Biochemist: The target is a DUF4873 domain-containing protein from Actinomycetes: MSDDEEGYTGTAELVFDTETVPVEVELRGFFQPIDGRYHWYGRVAANDQVSALVEAGARAALLRTPTGEARGTLTDPDPWRRYRVDGISTPPFQVG

The starting antibody Fv, numbered sequentially along each chain, is: VH: QVQLVQSGAEVKKPGASVKVSCKASGYTFTSHYLHWVRQAPGQGLEWMGYITPGAGKTEYNQKFKDRVTMTRDTSTSTVYMELSSLRSEDTAVYYCARISKFYGILDYWGQGTLVTVSS VL: DVVMTQSPLSLPVTLGQPASISCRSSQSLVDDFGDNLLHWFQQRPGQSPRRLIYKASNRASGVPDRFSGSGSGTDFTLKISRVEAEDVGVYYCSQALQLPMTFGGGTKVEIK

The two are predicted to dock like this:
């Protein structure tokens, strides 16, 4: 089925206003027919530098993978300090 | 090969402290959090907490928070777990284990360190 | 704390026959992404636990295909389709949705 949701798991960078942080991510995405837009989301593997930046007030960053980039919103971490990252429209990874 | 090699067995008296080491190799030390899990003789598994090896931040099971301290030495790729005010019910095998980046599973475990607390 | 209940506590099986182990959690283990954060570990006699199944149904690397996991929400099952001698040991489920991480009491698989 060529219409399956695609994703990306691997290395990436989070580009903040003041610094770029190398990270690992697990991303997924799907096309939402109701709003006509692609939605992508996932986890940033636990990273102390990301935690420090978000605790200091950062809420968003450019997420750059080997095949693309997109601005994402960082939300509250899970109990293992992995932040959720979300975005809409063009994902930061190549879609099939 | 990912390996977690722990320090040897210890015998302690009640009221003492024990410090167990866990040396990591075969991967980038700061890329995974390290957890401690214990197993009393003939019993199941009990999660004690974790440490972030880069920043040294910790999260402890509330059961142990007043008695456990986890630290690390990035220059030797080693984490430590110290448990104070030992009681006989702390007799257990203590494991360090690495959590996977994305699945939340403890994917590699040390060989375990038996700590025996007896008078 | 999330309570994890396994059954049976002891499971004698005949070589070559299937085995089935149940794990029930006191609350749903489904995260914000729809994943079940339920894992299975195997502990052979005298050894450390090793990873077996992650996120309820995914075999970890190096785990034989006779092992499978299923279930969702609060009810989960580990199956061994055809028990071999090397499968003797204690099997634990765990949840990784909430602090503290918690484990089931274990199921001891023995050859009868």
């Amino acid at each position: 089925m060529s219409d399956d949701e695609e994703g990306y798991t691997g290395t990436a960078e989070l580009v903040f206003d003041t610094e770029t942080v190398p990270v690992e991510v697990e991303l997924r995405g799907f096309f939402q027919p109701i709003d006509g837009r692609y939605h992508w989301y996932g986890r940033v593997a636990a990273n102390d530098q990301v935690s420090a930046l978000v605790e200091a007030g950062a809420r968003a960053a450019l997420l750059r993978t080997p095949t693309g980039e997109a601005r994402g919103t960082l939300t509250d971490p899970d109990p293992w300090r992995r932040y959720r990252v979300d975005g809409i429209s063009t994902p930061p990874f190549q879609v099939g | 090969q990912v390996q977690l090699v722990q320090s040897g067995a210890e015998v302690k008296k009640p009221g003492a402290s024990v410090k167990v080491s866990c040396k990591a190799s075969g991967y980038t030390f700061t890329s995974h959090y390290l957890h401690w899990v214990r197993q009393a003789p003939g019993q199941g598994l009990e999660w004690m907490g974790y440490i972030t090896p880069g920043a040294g931040k910790t999260e402890y099971n509330q059961k142990f928070k007043d008695r456990v301290t986890m630290t690390r030495d990035t220059s030797t790729s080693t984490v430590y777990m110290e448990l104070s005010s030992l009681r006989s019910e702390d007799t257990a095998v203590y494991y360090c284990a690495r959590i996977s980046k994305f699945y939340g599973i403890l994917d590699y475990w040390g060989q375990g360190t038996l700590v025996t607390v007896s008078s | 704390d999330v309570v994890m209940t396994q059954s049976p506590l002891s499971l004698p099986v005949t070589l070559g026959q299937p085995a089935s182990i149940s794990c029930r959690s006191s609350q749903s283990l489904v995260d914000d992404f729809g994943d079940n954060l339920l894992h299975w570990f195997q502990q052979r006699p005298g050894q450390s636990p090793r990873r077996l199944i992650y996120k309820a149904s995914n075999r970890a690397s190096g785990v034989p295909d006779r092992f499978s996991g299923s279930g969702s929400g609060t009810d989960f099952t580990l199956k061994i389709s055809r028990v071999e001698a090397e499968d003797v040991g204690v099997y634990y489920c765990s949840q990784a949705l909430q602090l503290p991480m918690t484990f089931g009491g274990g199921t001891k698989v023995e050859i009868k």

Structural biologist: Every structure and effect on binding here comes from computation, not experiment.

Biochemist: The first round is H:p.Lys57Tyr + H:p.Ile99Met. H:Lys57 pairs with target Glu55 but lies near target Arg81; H:Ile99 packs on target Trp80. Before I order it, is binding predicted to suffer?

Structural biologist: No, it is predicted to improve, making this the working design. H:Tyr57 packs on Arg81 and H:Met99 on Trp80. Relieving charge repulsion may outweigh the lost salt bridge.

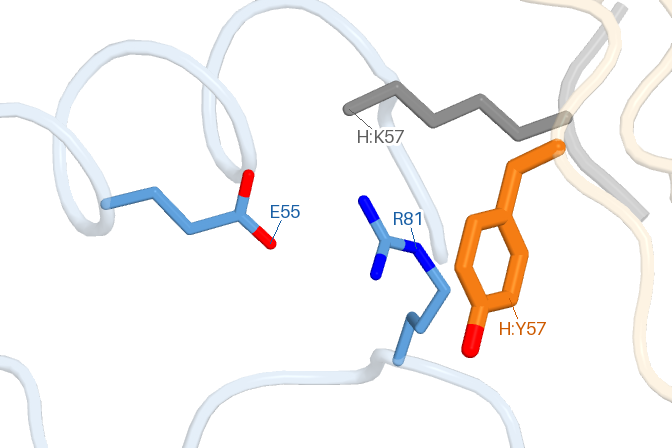
H:p.Lys57Tyr beside target Glu55 and Arg81, with the old side chain gray, the new orange and target residues blue. Dashes in these pictures mark polar contacts in a single prediction; the text follows the consensus of the predictions, so the two can differ.

Biochemist: In H:p.Gly54Asp + H:p.Ala55Ser + L:p.Leu99Ala, H:Gly54 grazes target Asp48, H:Ala55 makes a backbone hydrogen bond to it, and L:Leu99 packs on target Pro79 and Trp80. Would modelled binding be better or worse?

Structural biologist: Better, so all three carry forward. H:Ser55 adds a hydrogen bond to Asp48, and H:Asp54 packs there despite the matching charge. L:Ala99 keeps only Trp80, which H:Trp47 now also touches. The credit can't be divided.

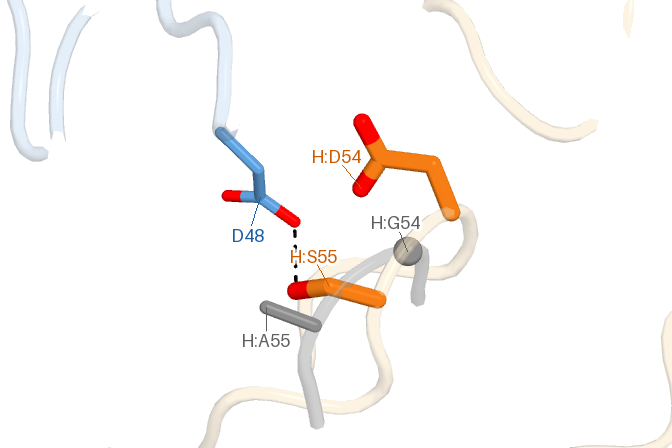
H:p.Ala55Ser and H:p.Gly54Asp beside target Asp48.

Biochemist: H:Gly104 skims target Arg82, L:Ala96 packs and backbone-bonds with Trp80, and L:Gln98 brushes Pro79 and Trp80. How does H:p.Gly104Leu + L:p.Ala96Ser + L:p.Gln98Leu fare in prediction?

Structural biologist: About equally, so it isn't adopted. H:Leu104 packs on Trp80 and Arg82, but L:Ser96 loses its packing and H:Lys101 its backbone bond to Arg82. These may cancel.

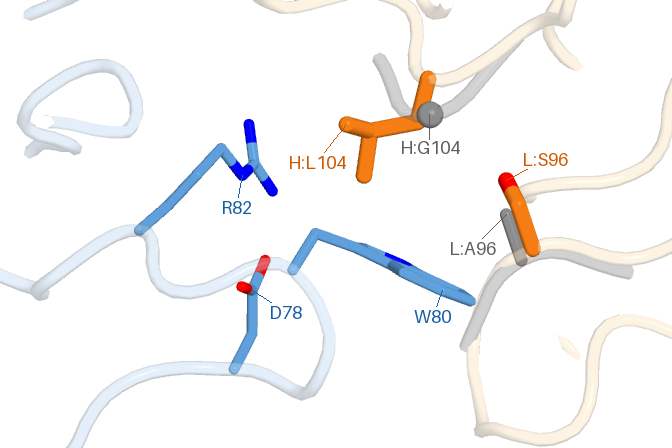
H:p.Gly104Leu and L:p.Ala96Ser with target Asp78, Trp80 and Arg82.

Biochemist: H:Ser55 bonds to Asp48, H:Phe102 covers target Glu24, Val25, Glu26 and Ala45, and H:Tyr103 grazes Glu26 and Arg82. Is predicted binding worse or better with H:p.Ser55Asn + H:p.Phe102Leu + H:p.Tyr103Asn?

Structural biologist: Neither; the working design stands. H:Asn55 keeps the backbone bond but not the side-chain one. H:Leu102 retains most packing, so an aliphatic group apparently serves.

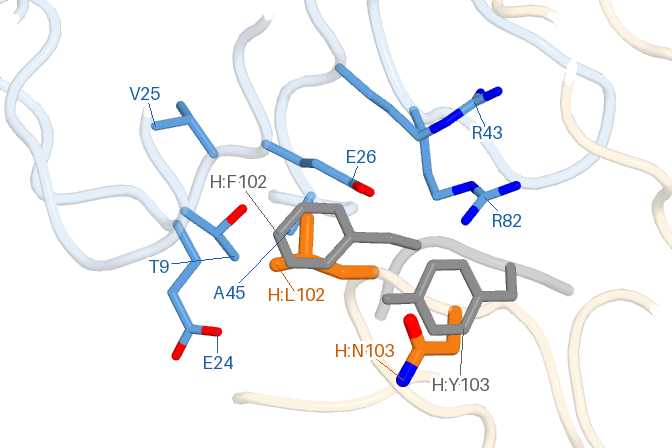
H:p.Phe102Leu and H:p.Tyr103Asn with target Glu24, Val25, Glu26, Ala45 and Arg82.

Biochemist: What would you anticipate from H:p.Ser55Glu + H:p.Tyr57Lys + H:p.Ser100Asn? The old residues respectively bond to Asp48, pack on Arg81 and skim Arg82.

Structural biologist: A predicted decline. H:Glu55 trades a hydrogen bond for another acid near Asp48, and H:Lys57 regains Glu55 but faces Arg81 again. Like charges plausibly cost at both sites.

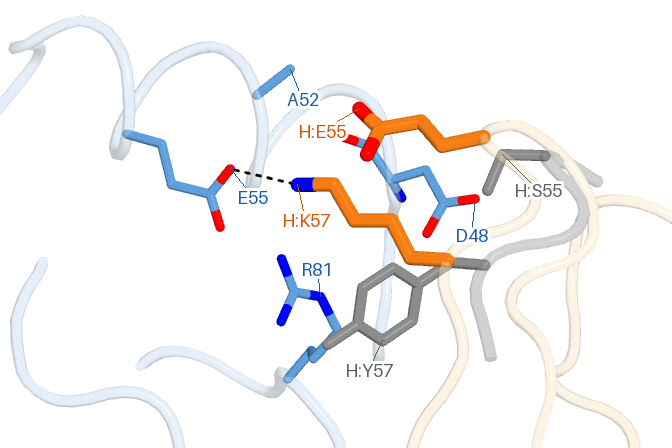
H:p.Ser55Glu and H:p.Tyr57Lys with target Asp48, Glu55 and Arg81.

Biochemist: H:Tyr33 packs on target Ala46 and Arg81. H:Tyr50 packs on Trp80 and Arg81 and bonds to Pro79's backbone, while L:Asp35 pairs with target Arg28. Does H:p.Tyr33Trp + H:p.Tyr50Trp + L:p.Asp35Tyr hurt?

Structural biologist: Yes, predicted binding suffers. Both tryptophans keep the packing, but the Pro79 bond and Arg28 salt bridge disappear. Extra bulk seemingly can't replace those polar contacts.

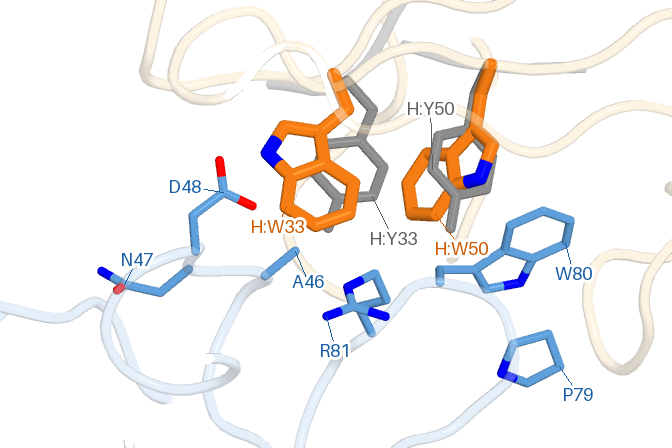
H:p.Tyr33Trp and H:p.Tyr50Trp with target Ala46, Pro79, Trp80 and Arg81.

Biochemist: H:Asp54 rests on Asp48, while H:Tyr103 and H:Gly104 lightly touch Arg82. Would H:p.Asp54Tyr + H:p.Tyr103Leu + H:p.Gly104Arg bind better or worse?

Structural biologist: Worse, by prediction. H:Tyr54 still packs and H:Leu103 loses contact. H:Arg104 reaches Trp80 and Arg82, but probably pays for bringing positive charges together.

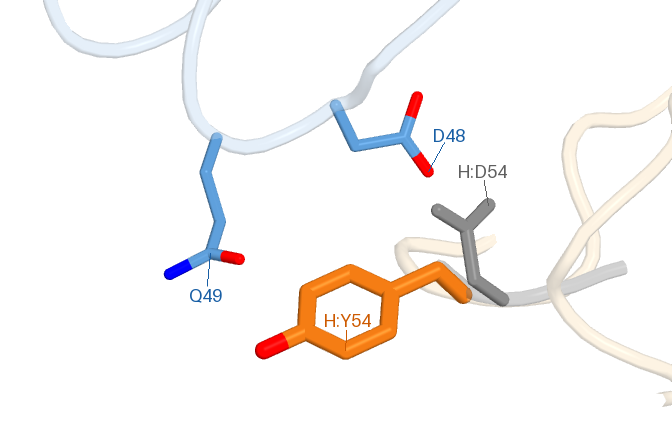
H:p.Asp54Tyr beside target Asp48 and Gln49.

Biochemist: With H:Asp54 on Asp48, H:Met99 on Trp80 and H:Tyr103 at the edge of Glu26 and Arg82, how does H:p.Asp54Leu + H:p.Met99Leu + H:p.Tyr103Lys fare?

Structural biologist: It is modelled to fare worse. Both leucines keep their partners, and H:Lys103 has none. The contacts don't explain it; removing the like charge at H:54 again brings no net gain.

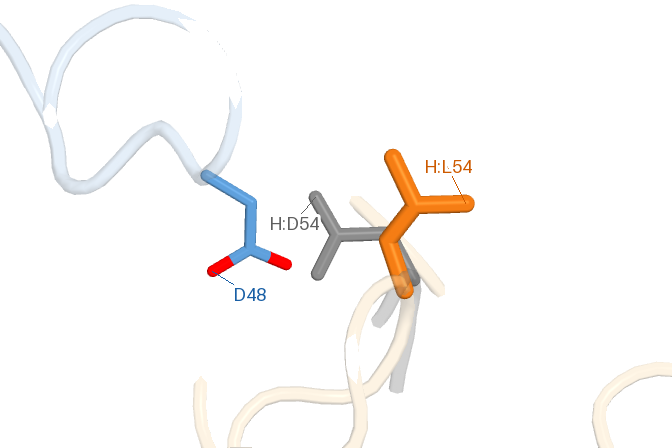
H:p.Asp54Leu beside target Asp48.

Biochemist: H:Tyr50 holds Pro79, Trp80 and Arg81, H:Lys101 pairs with Glu24, and L:Phe33 covers target Tyr41, Gly42, Arg43 and Arg84. Is binding worse or better with H:p.Tyr50Ile + H:p.Lys101Trp + L:p.Phe33Asn?

Structural biologist: Far worse in prediction, and the antibody can't be placed reliably, so the new contacts are unknown. Changing three likely anchors together leaves the culprit uncertain.

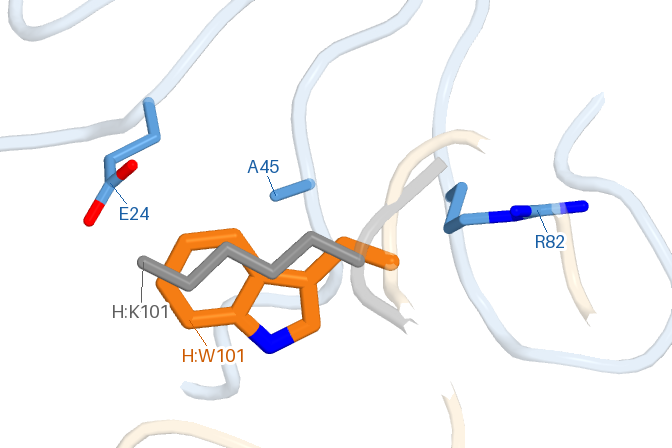
H:p.Lys101Trp, overlaid on the earlier design's pose, with target Glu24, Ala45 and Arg82.

Biochemist: H:Tyr33 lies against Ala46 and Arg81, H:Gly104 skims Arg82, and L:Gln98 brushes Pro79 and Trp80. What do you expect from H:p.Tyr33Asn + H:p.Gly104Leu + L:p.Gln98Leu?

Structural biologist: A predicted improvement, and a new working design. H:Asn33 bonds to Trp80's backbone, H:Leu104 packs on Trp80 and Arg82, and L:Leu98 stays peripheral. Both leucines were in the neutral third round, which points toward the asparagine, though that round also changed L:Ala96.

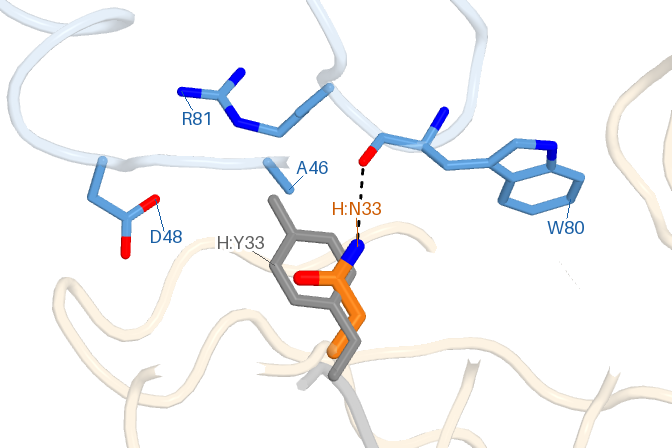
H:p.Tyr33Asn with target Ala46, Asp48, Trp80 and Arg81.

Biochemist: H:Asn33 bonds to Trp80, H:Met99 packs on it and L:Leu98 grazes it. Does H:p.Asn33Val + H:p.Met99Ala + L:p.Leu98Phe hurt?

Structural biologist: Yes, computed binding drops. Valine's side chain can't hydrogen-bond, and alanine falls short of Trp80, so the hold on that residue likely loosens.

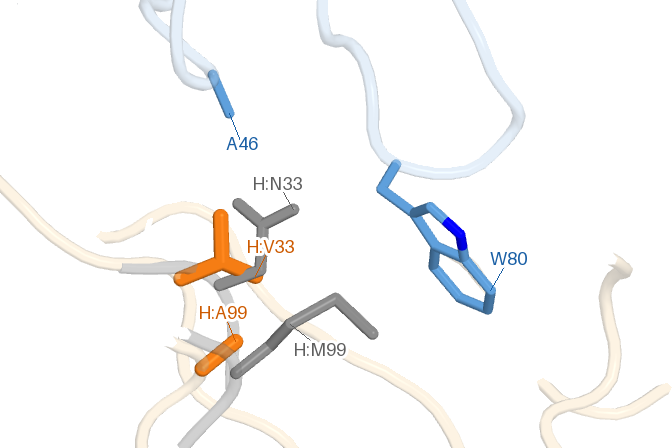
H:p.Asn33Val and H:p.Met99Ala with target Ala46 and Trp80.

Biochemist: H:Lys101 pairs with Glu24, H:Phe102 spans target Thr9, Glu24 to Glu26 and Ala45, and L:Phe33 covers Tyr41 to Arg43 and Arg84. Would H:p.Lys101Asp + H:p.Phe102Val + L:p.Phe33Thr be better or worse?

Structural biologist: Predicted binding is far worse, and the antibody shifts. H:Asp101 and H:Val102 lose steady contact, and L:Thr33 packs only on Tyr41. Charge reversal beside Glu24 and shrunken hydrophobic groups could both contribute.

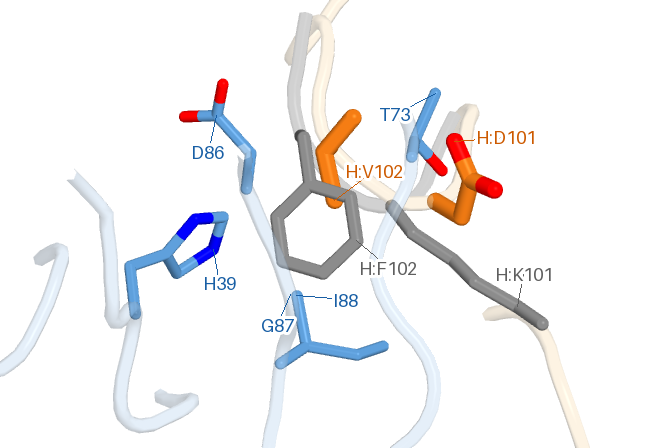
H:p.Phe102Val and H:p.Lys101Asp, with the old binder overlaid on the new pose, near target His39, Thr73, Asp86, Gly87 and Ile88.

Biochemist: H:Ser55 bonds to Asp48, H:Leu104 packs on Trp80 and Arg82, and L:Leu98 brushes Pro79 and Trp80. How does H:p.Ser55Leu + H:p.Leu104Phe + L:p.Leu98Arg fare?

Structural biologist: Worse in the model, although H:Phe104 additionally reaches Arg43. H:Leu55 loses the side-chain bond, but so did the tolerated asparagine; a greasy group beside Asp48 may be the difference.

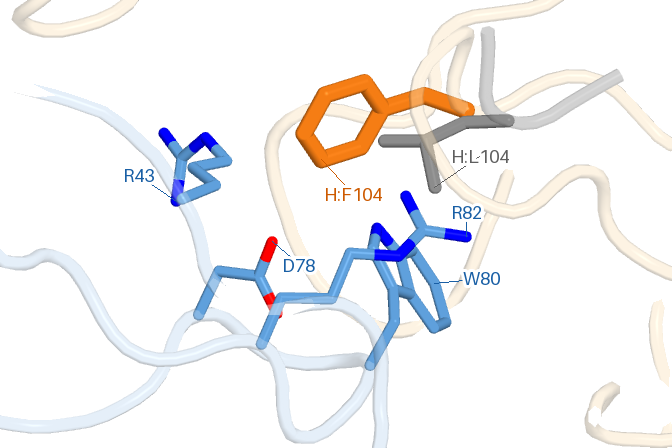
H:p.Leu104Phe with target Arg43, Asp78, Trp80 and Arg82.

Biochemist: L:Val30 and L:Gly34 have no lasting target contact, and L:Ala96 backbone-bonds to Trp80. Is binding worse or better with L:p.Val30Leu + L:p.Gly34Asp + L:p.Ala96Ser?

Structural biologist: Predicted binding is unchanged, so nothing carries forward. L:Ser96 keeps the bond and adds packing on Trp80; the others stay clear of the target.

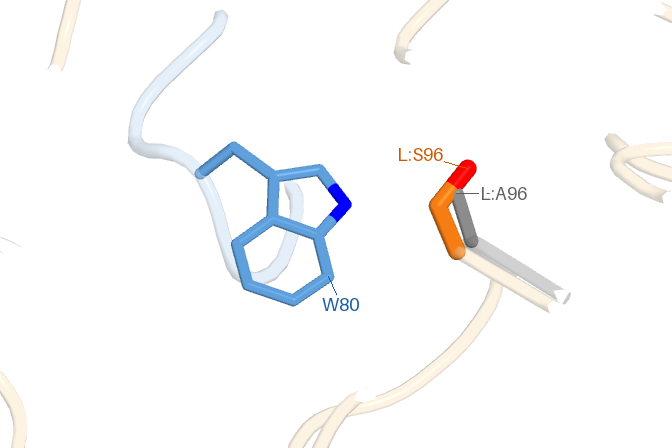
L:p.Ala96Ser beside target Trp80.

Biochemist: H:Phe102 covers the Glu24 patch, L:Phe33 the Tyr41 patch, and L:Ala99 touches Trp80. What would you anticipate from H:p.Phe102Leu + L:p.Phe33Ile + L:p.Ala99Ser?

Structural biologist: Essentially no predicted change, so the working design stays. H:Leu102 loses Thr9, L:Ile33 exchanges Arg84 for Glu26, and L:Ser99 packs on Pro79 instead. Sizeable hydrophobic groups seem sufficient, though a new salt bridge from L:Asp31 to Arg82 may compensate.

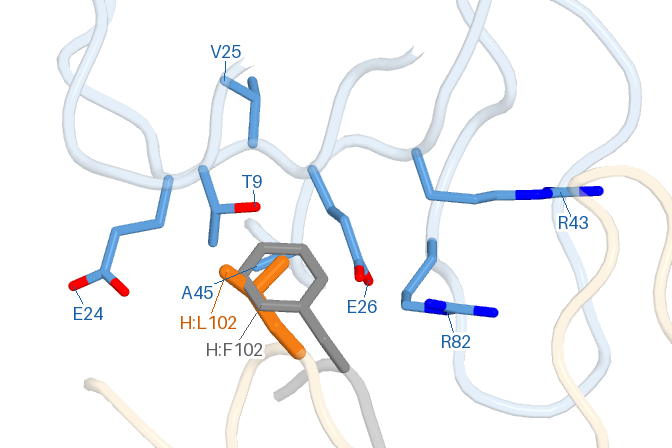
H:p.Phe102Leu with target Thr9, Glu24, Val25, Glu26 and Ala45.

Biochemist: With L:Val30 off the interface and L:Ala96 bonded to Trp80, does L:p.Val30Leu + L:p.Ala96Ser hurt?

Structural biologist: No, it is predicted to be neutral and isn't kept. L:Leu30 makes no steady contact, and the Trp80 bond survives, presumably because it uses the backbone.

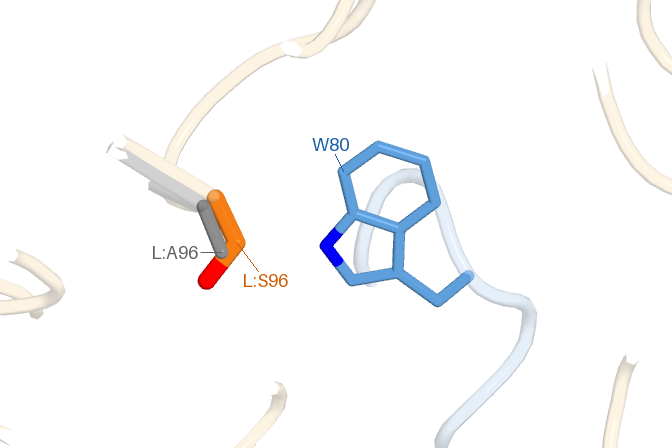
L:p.Ala96Ser next to target Trp80.

Biochemist: Which design is best overall?

Structural biologist: The one combining the mutations of rounds one, two and ten. It is predicted to bind far better than the start, with a confidently modelled interface: VH: QVQLVQSGAEVKKPGASVKVSCKASGYTFTSHNLHWVRQAPGQGLEWMGYITPDSGYTEYNQKFKDRVTMTRDTSTSTVYMELSSLRSEDTAVYYCARMSKFYLILDYWGQGTLVTVSS VL: DVVMTQSPLSLPVTLGQPASISCRSSQSLVDDFGDNLLHWFQQRPGQSPRRLIYKASNRASGVPDRFSGSGSGTDFTLKISRVEAEDVGVYYCSQALLAPMTFGGGTKVEIK

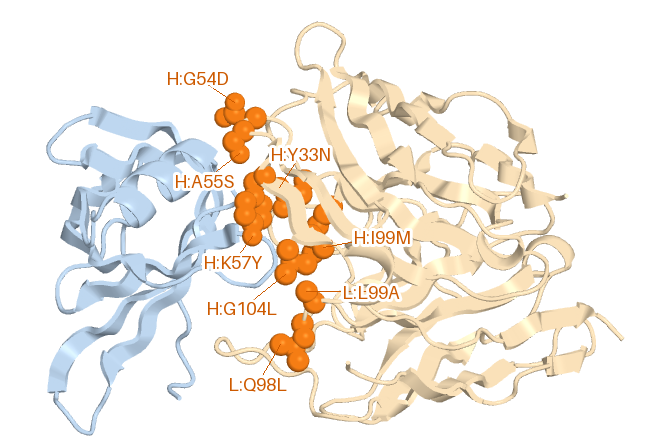
The final complex, target pale blue and binder pale orange, with side chains differing from the start as orange spheres.

Biochemist: What does this target want from a binder?

Structural biologist: The predictions favor enclosing target Trp80 with H:His35, H:Trp47, H:Tyr50, H:Met99, H:Leu104, L:Ala99 and L:Met101, while H:Asn33 and H:Tyr50 bond to the backbone of Trp80 and Pro79. Target Asp48 suits small polar partners, H:Thr52 and H:Ser55, and Arg81 suits a neutral ring at H:57.

They also favor substantial hydrophobic side chains at H:102 and L:33, aromatic or not, and complementary charges: H:Lys101 for target Glu24, L:Asp35 for Arg28, and L:Asp32 for Arg43 and Arg84.

They disfavor positive charges facing Arg81 or Arg82, bulky hydrophobic groups beside Asp48, and stripping several anchors at once. Since the mutations came in groups, each single-position preference remains an inference.